Mutations in a nanobody designed against a DUF86 domain-containing protein

Target, a DUF86 domain-containing protein: MSDKNPIIFLEHIIESIECIDEYLGGVSLAEFKSDKKTHDAVIRQLEIIGEAVKNLPEELRVKYTDLPWKEMAGLRDILIHHYFGVDLELTYEVVINDLKPIKEKIAVILNQLRSQ

Starting nanobody, numbered sequentially along the chain: QVQLQESGGGLVQAGGSLRLSCAASGRTGSIGYMGWFRQAPGKEREFVATIIFSGDKIYYTDSVKGRFTISRDNAKNTVYLQMNSLKPDDTAVYYCAARAGSDTGVLGIFSMDYWGQGTQVTVSS

Modelled complex:
Amino acid sequence: MSDKNPIIFLEHIIESIECIDEYLGGVSLAEFKSDKKTHDAVIRQLEIIGEAVKNLPEELRVKYTDLPWKEMAGLRDILIHHYFGVDLELTYEVVINDLKPIKEKIAVILNQLRSQ
Amino acid sequence: QVQLQESGGGLVQAGGSLRLSCAASGRTGSIGYMGWFRQAPGKEREFVATIIFSGDKIYYTDSVKGRFTISRDNAKNTVYLQMNSLKPDDTAVYYCAARAGSDTGVLGIFSMDYWGQGTQVTVSS
Repeated sequence: MSDKNPIIFLEHIIESIECIDEYLGGVSLAEFKSDKKTHDAVIRQLEIIGEAVKNLPEELRVKYTDLPWKEMAGLRDILIHHYFGVDLELTYEVVINDLKPIKEKIAVILNQLRSQ
Repeated sequence: QVQLQESGGGLVQAGGSLRLSCAASGRTGSIGYMGWFRQAPGKEREFVATIIFSGDKIYYTDSVKGRFTISRDNAKNTVYLQMNSLKPDDTAVYYCAARAGSDTGVLGIFSMDYWGQGTQVTVSS
């Protein structure tokens, strides 16, 4: 559906993950659970990541199978919709621990695409 | 294909205990996650507990921490959910779920590939 250059969307994913890292720098789980402004800021960045993944060509997703593309596309819905069934602790675990490996893999893809 | 069979549900008084079992059969060698979800009437299905087989990493939803324990019998492709100090709010159909594939972190909990038929747990006041 999209014929846009994937580099832009991959850059958006990295930038959003870096924003989340900045928002949560030095923020404990307890502080995260009690700070609604931080929740909202993190939620906004998760939406941006999800939309950026939806704009990536399917060929990219098929080529780089070690990324959780489906879950990334639905990050907001997975984490925020599940508020009623999953507490903020699990959301914090994803944000603190899962996004860094994802960013590293995205950066490798960007380097490969820019070298072409 | 993987098939999941839950057992151990039933009726129990508040403060009581139940142990759920989930046996996996079929092509079980590819399973990387097994866990439990539950659905109360009129509510969405919610996560309860999961084991990620890579590193035996265990996660619980907050409302069951300290009361529920998930464990695995590696030899039998079976996971258990020990439920102690049960509350009426724990009343739900409990589903076993499994995910094929490698460890993708906590996000993999939300993309389970296989589901059991469910077992009813009812906690009376």

Binding was never measured, and all structures and outcomes described here are computed predictions.

The first variant combined V106I and G108Y in CDR3, and the predicted verdict was improved binding. Gly108 had made no steady contact, whereas Tyr108 hydrogen-bonded to the backbone of target Asp66 and packed against Pro68. Ile106 kept its backbone hydrogen bond to target Asp98, exchanging contact with Leu90 for packing on Asn97 and Asp98. The pose shifted, and binder Leu107 also reached target Pro68. Both mutations were carried forward as the current lead, although their contributions could not be separated.

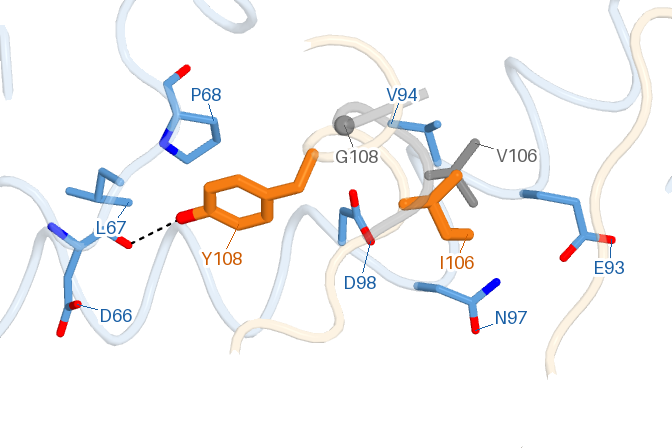
V106I and G108Y near target Asp66, Pro68 and Asp98, with old side chains in gray, new ones in orange and target residues in blue. These views use one predicted model apiece and draw its polar contacts as dashes; the description keeps to bonds found in a majority of the models.

When Y59F in CDR2 and the reversion I106V were applied, predicted binding persisted largely unchanged. Phe59 packed on target Leu90 and Glu93 as tyrosine had, while the smaller Val106 retained Val94, Asn97 and the bond to Asp98. Neither the hydroxyl nor the extra carbon seemed essential, and the lead stood.

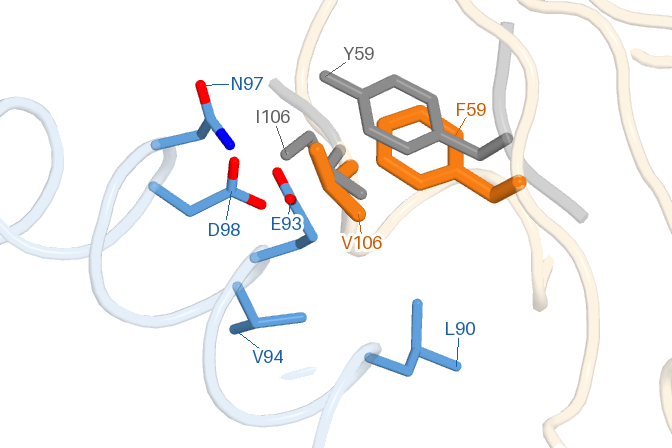
I106V and Y59F with target Leu90, Glu93, Val94 and Asp98.

Taken alone, the CDR3 mutation L107Y was expected to bind less tightly than the current lead. Leucine had rested against target Leu75 and Val94, and tyrosine lost both while gaining Asp98 and Ile102. This hydrophobic patch probably suited a compact aliphatic side chain better than a ring with a polar tip.

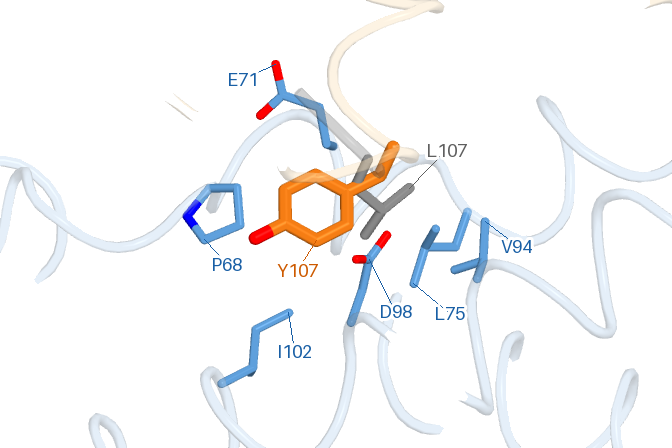
L107Y among target Glu71, Leu75, Val94 and Ile102.

Where Y108F was made, predicted affinity fell steeply, and the complex could not be modelled with confidence. Phenylalanine lacks the hydroxyl that presumably bonded to the backbone of target Asp66, although a single missing bond hardly explained so large a change.

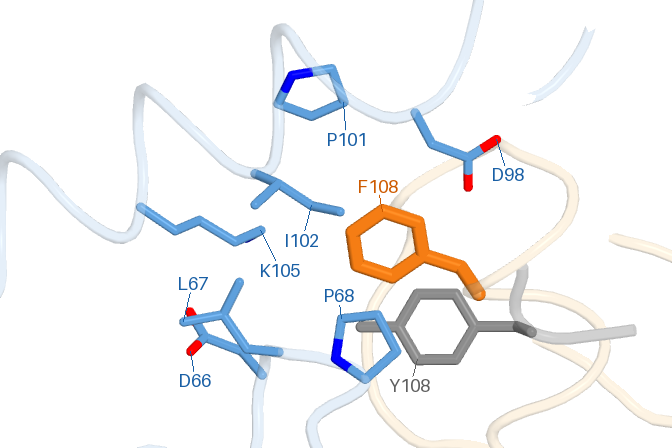
Y108F beside target Asp66, Leu67 and Pro68.

For Y108V, the computed verdict was reduced binding. Valine made no bond to target Asp66 and only grazed Pro68 and Glu71, and binder Leu107 lost its own contact with Pro68. The side chain was probably too short, but the contacts did not reveal why it fared less poorly than phenylalanine. Tyr108 was retained.

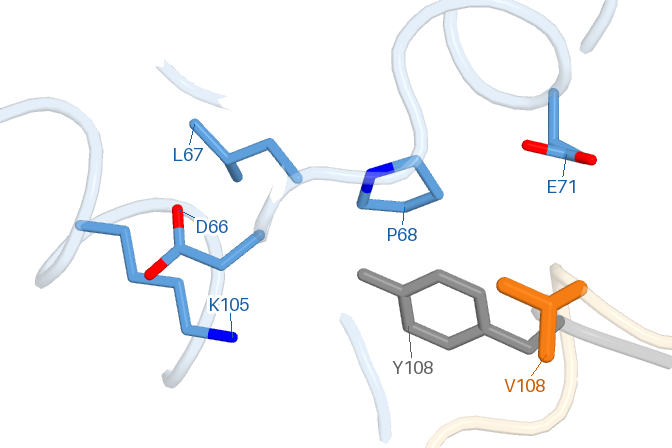
Y108V near target Asp66, Pro68 and Glu71.

With Y59F and L107Y applied together, the modelled interaction weakened. Tyr107 again gave up target Leu75 and Val94, while Phe59 left Leu90 and scarcely reached Glu93. The decline resembled that of L107Y alone, and neither mutation was kept.

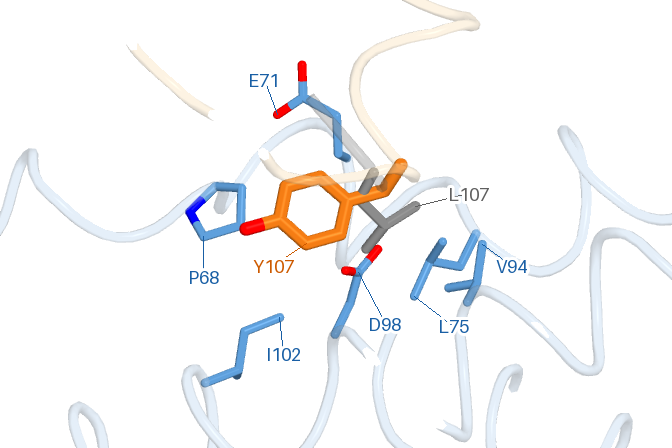
L107Y with target Pro68, Leu75, Val94 and Ile102.

On its own, I106R was predicted to bind far less tightly than the current lead. Isoleucine had packed on target Glu93, Val94, Asn97 and Asp98, but arginine yielded no reliable pose. Despite the acidic neighbours, the site appeared to prefer a short hydrophobic group to a long, charged one.

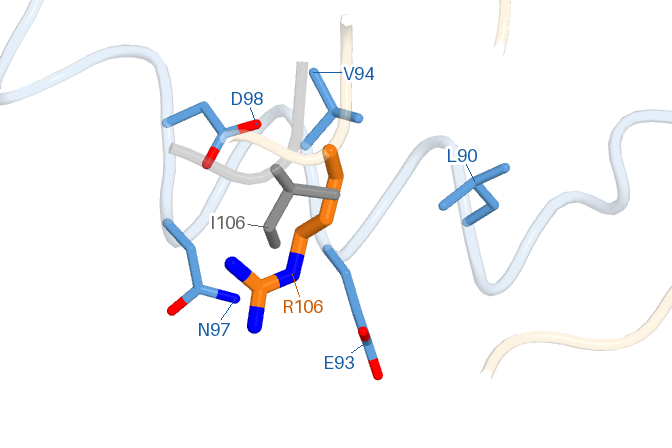
I106R facing target Glu93, Val94, Asn97 and Asp98.

Where G105Y and I106V were introduced in CDR3, predicted affinity climbed. Gly105 had only brushed target Asp98, whereas Tyr105 packed on Pro68, Asp98 and Ile102 and hydrogen-bonded to the Asp66 backbone and to the target's Lys105. Binder Tyr108 now packed on target Pro68 and Glu71 without its bond to Asp66, and binder Ile109 reached target Leu90. Val106 touched less than isoleucine had, so the new ring was the likelier source of the gain, though it was not tested alone. This variant became the current lead.

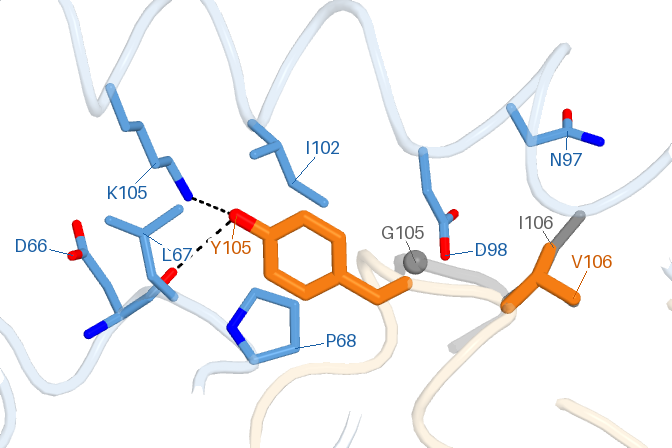
G105Y and I106V with target Asp66, Pro68, Asp98, Ile102 and Lys105.

The predicted verdict on L107F with I109F, both in CDR3, was reduced binding. Phe107 kept leucine's partners and added target Pro68, Met72, Asp98 and Ile102, but Phe109 and binder Tyr59 both lost target Leu90. Wider contact at one position thus did not ensure a better design, and the pair was discarded.

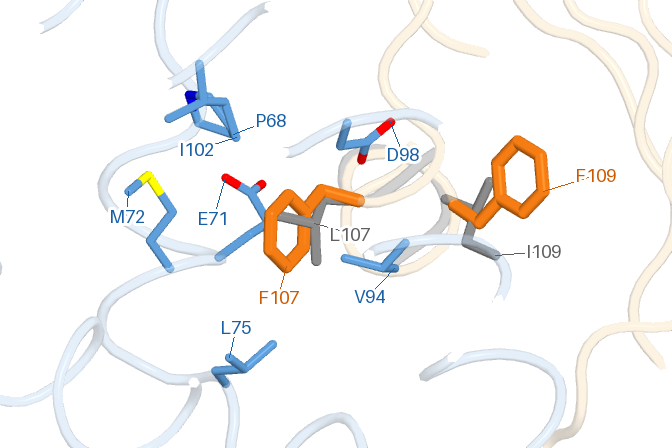
L107F and I109F, shown with target Met72, Leu75, Val94 and Ile102.

When Y105L and Y108L were applied, computed binding remained about the same. Leu108 reproduced the packing on target Pro68 and Glu71, and Leu105 kept Pro68 and Asp98 while losing Ile102 and both hydrogen bonds. In this background, nonpolar coverage around Pro68 may have mattered more than those bonds. The lead kept its tyrosines.

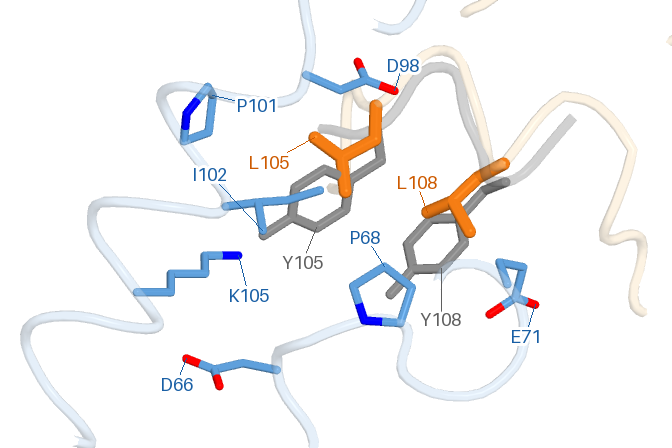
Y105L and Y108L around target Pro68, Glu71 and Asp98.

By itself, F53V in CDR2 was expected to bind about as tightly as the current lead. Neither side chain made steady contact with the target, which fitted the neutral result, and Phe53 stayed.

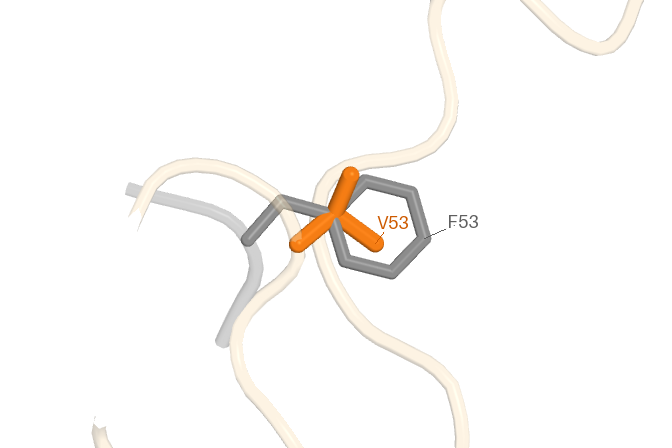
F53V, with no target residue close enough to be drawn.

Where L107A and F110L were made in CDR3, modelled affinity slipped. Alanine kept the backbone bond to target Asp98 but no longer reached Leu75, while Leu110 still packed on Ile78 and Leu90 as phenylalanine had. Binder Tyr59 also lost target Leu90. Shrinking both side chains probably left the hydrophobic surface underfilled, and neither change was adopted.

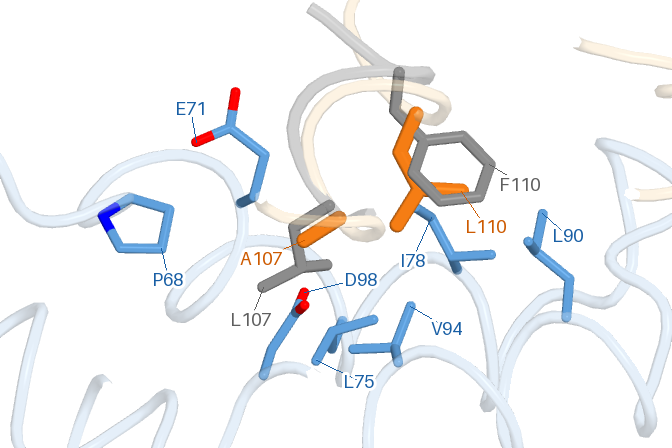
L107A and F110L against target Leu75, Ile78, Leu90 and Val94.

For L107N, the predicted verdict was greatly reduced binding, with no dependable pose. Asparagine is close to leucine in size, which suggested that the difficulty lay in placing a polar amide against target Leu75 and Val94.

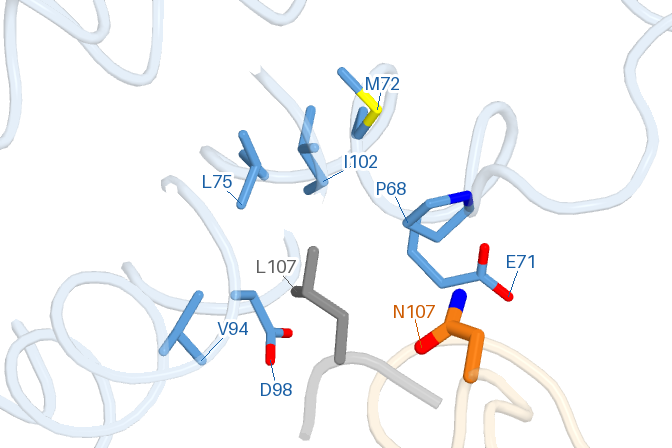
L107N laid onto the current lead's pose, near target Leu75, Val94 and Asp98.

When S54V was applied in CDR2, the predicted interaction strengthened. Neither serine nor valine steadily touched the target, and the only other change was that framework Asp62 ceased to pack on target Asp87. The contacts offered no clear explanation for the gain, but the variant became the current lead.

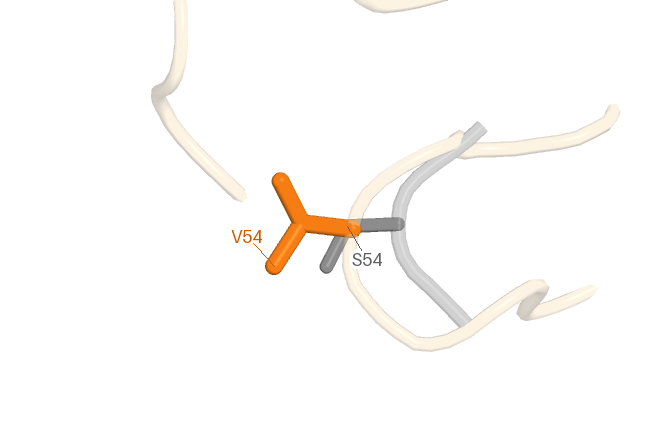
S54V, with no target residue within drawing range.

Taken together, Y105L and L107F were expected to bind less tightly than the current lead. Leu105 lost target Ile102 and the bond to Asp66, while Phe107 again spread onto Met72 and its neighbours. Framework Asp62 and Lys65 gained polar contacts with target Asp87, without rescuing the variant. Both Phe107 variants had declined, hinting at a poor fit for the ring, although each carried a second mutation.

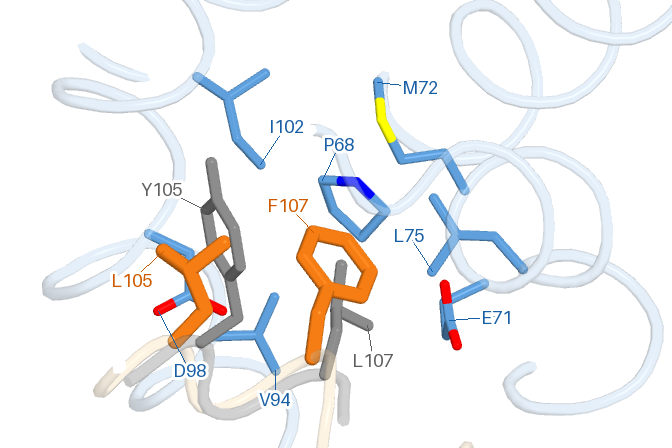
Y105L and L107F with target Pro68, Met72, Leu75 and Ile102.

Where S102R was made in CDR3, predicted affinity was essentially preserved. Arginine, like serine, formed no lasting contact with the target, so its charge apparently mattered little here. The lead was unchanged.

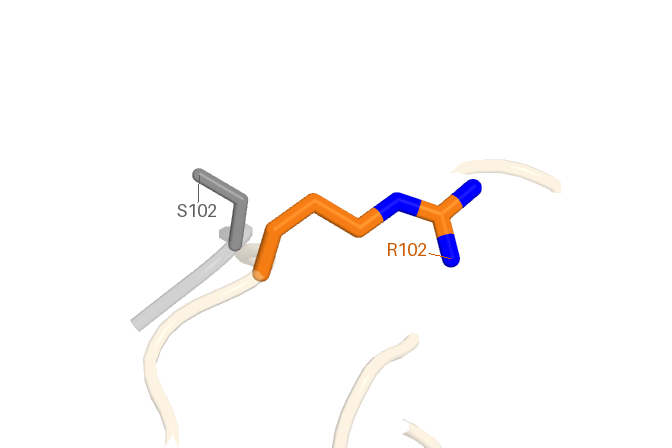
S102R, with no target residue near enough to be shown.

The computed verdict on Y105E with L107N was sharply reduced binding, and no trustworthy pose emerged. Two residues that had covered target Pro68, Ile102, Leu75 and Val94 were replaced by strongly polar ones. Glutamate might have been repelled by target Asp98, but L107N alone had done comparable damage, leaving the effect of Y105E unknown.

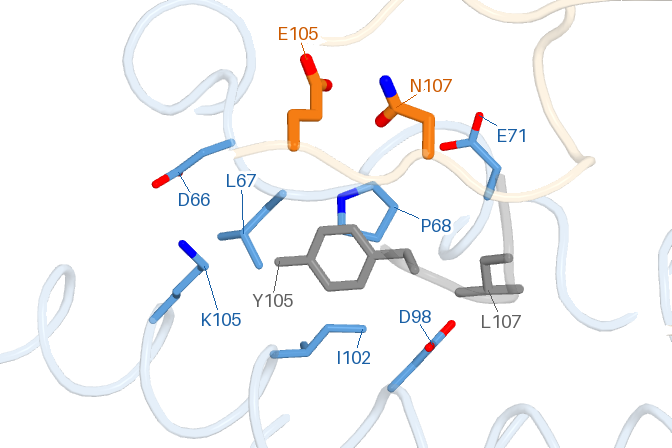
Y105E and L107N laid onto the current lead's pose, near target Asp66, Pro68, Asp98 and Ile102.

When Y105R was applied, the modelled interaction weakened greatly. Arginine kept a hydrogen bond to the target's Asp66 backbone and the packing on Pro68 and Asp98, but it lost Ile102 and brought a positive charge close to the target's Lys105. Leucine had also lost Ile102 at less cost, so repulsion was the more plausible cause. New framework contacts with target Asp87 and Glu89 did not compensate.

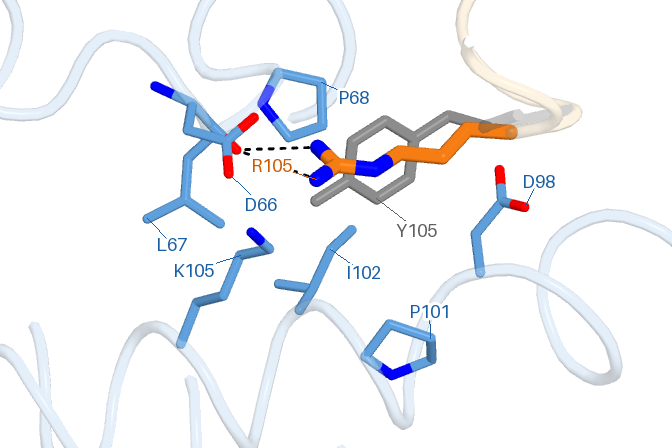
Y105R beside target Asp66, Pro68, Asp98 and Lys105.

The best design overall therefore carried S54V, G105Y and G108Y, with position 106 restored to valine. Its interface was modelled with confidence, and it was predicted to bind far better than the starting nanobody.

Final sequence: QVQLQESGGGLVQAGGSLRLSCAASGRTGSIGYMGWFRQAPGKEREFVATIIFVGDKIYYTDSVKGRFTISRDNAKNTVYLQMNSLKPDDTAVYYCAARAGSDTYVLYIFSMDYWGQGTQVTVSS

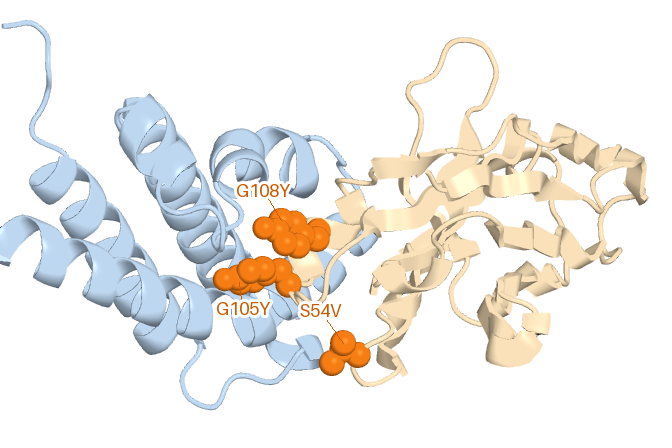
The final complex, with the target in pale blue, the binder in pale orange and side chains that differ from the start as orange spheres.

For this target, the predictions favored a hydrophobic CDR3 anchored to target Asp98 through the backbone of binder residues 106 and 107. Position 106 suited valine or isoleucine against target Val94 and Asn97, and position 107 did best with leucine against Leu75 and Val94. Positions 105 and 108 benefited from sizeable uncharged side chains around target Pro68, with tyrosines preferred to the original glycines and a pair of leucines roughly their equal. Binder Phe110 covered target Ile78, Leu79 and Leu90, and Ser111 hydrogen-bonded to Glu71. In the framework, Phe47 packed on target Leu90 and Lys65 formed a salt bridge with Glu89, while valine at CDR2 position 54 was favored for no evident reason. The predictions argued against arginine at 105 or 106, asparagine or tyrosine at 107, and phenylalanine or valine at 108 while 105 was still glycine. Less directly, they also discouraged alanine and phenylalanine at 107.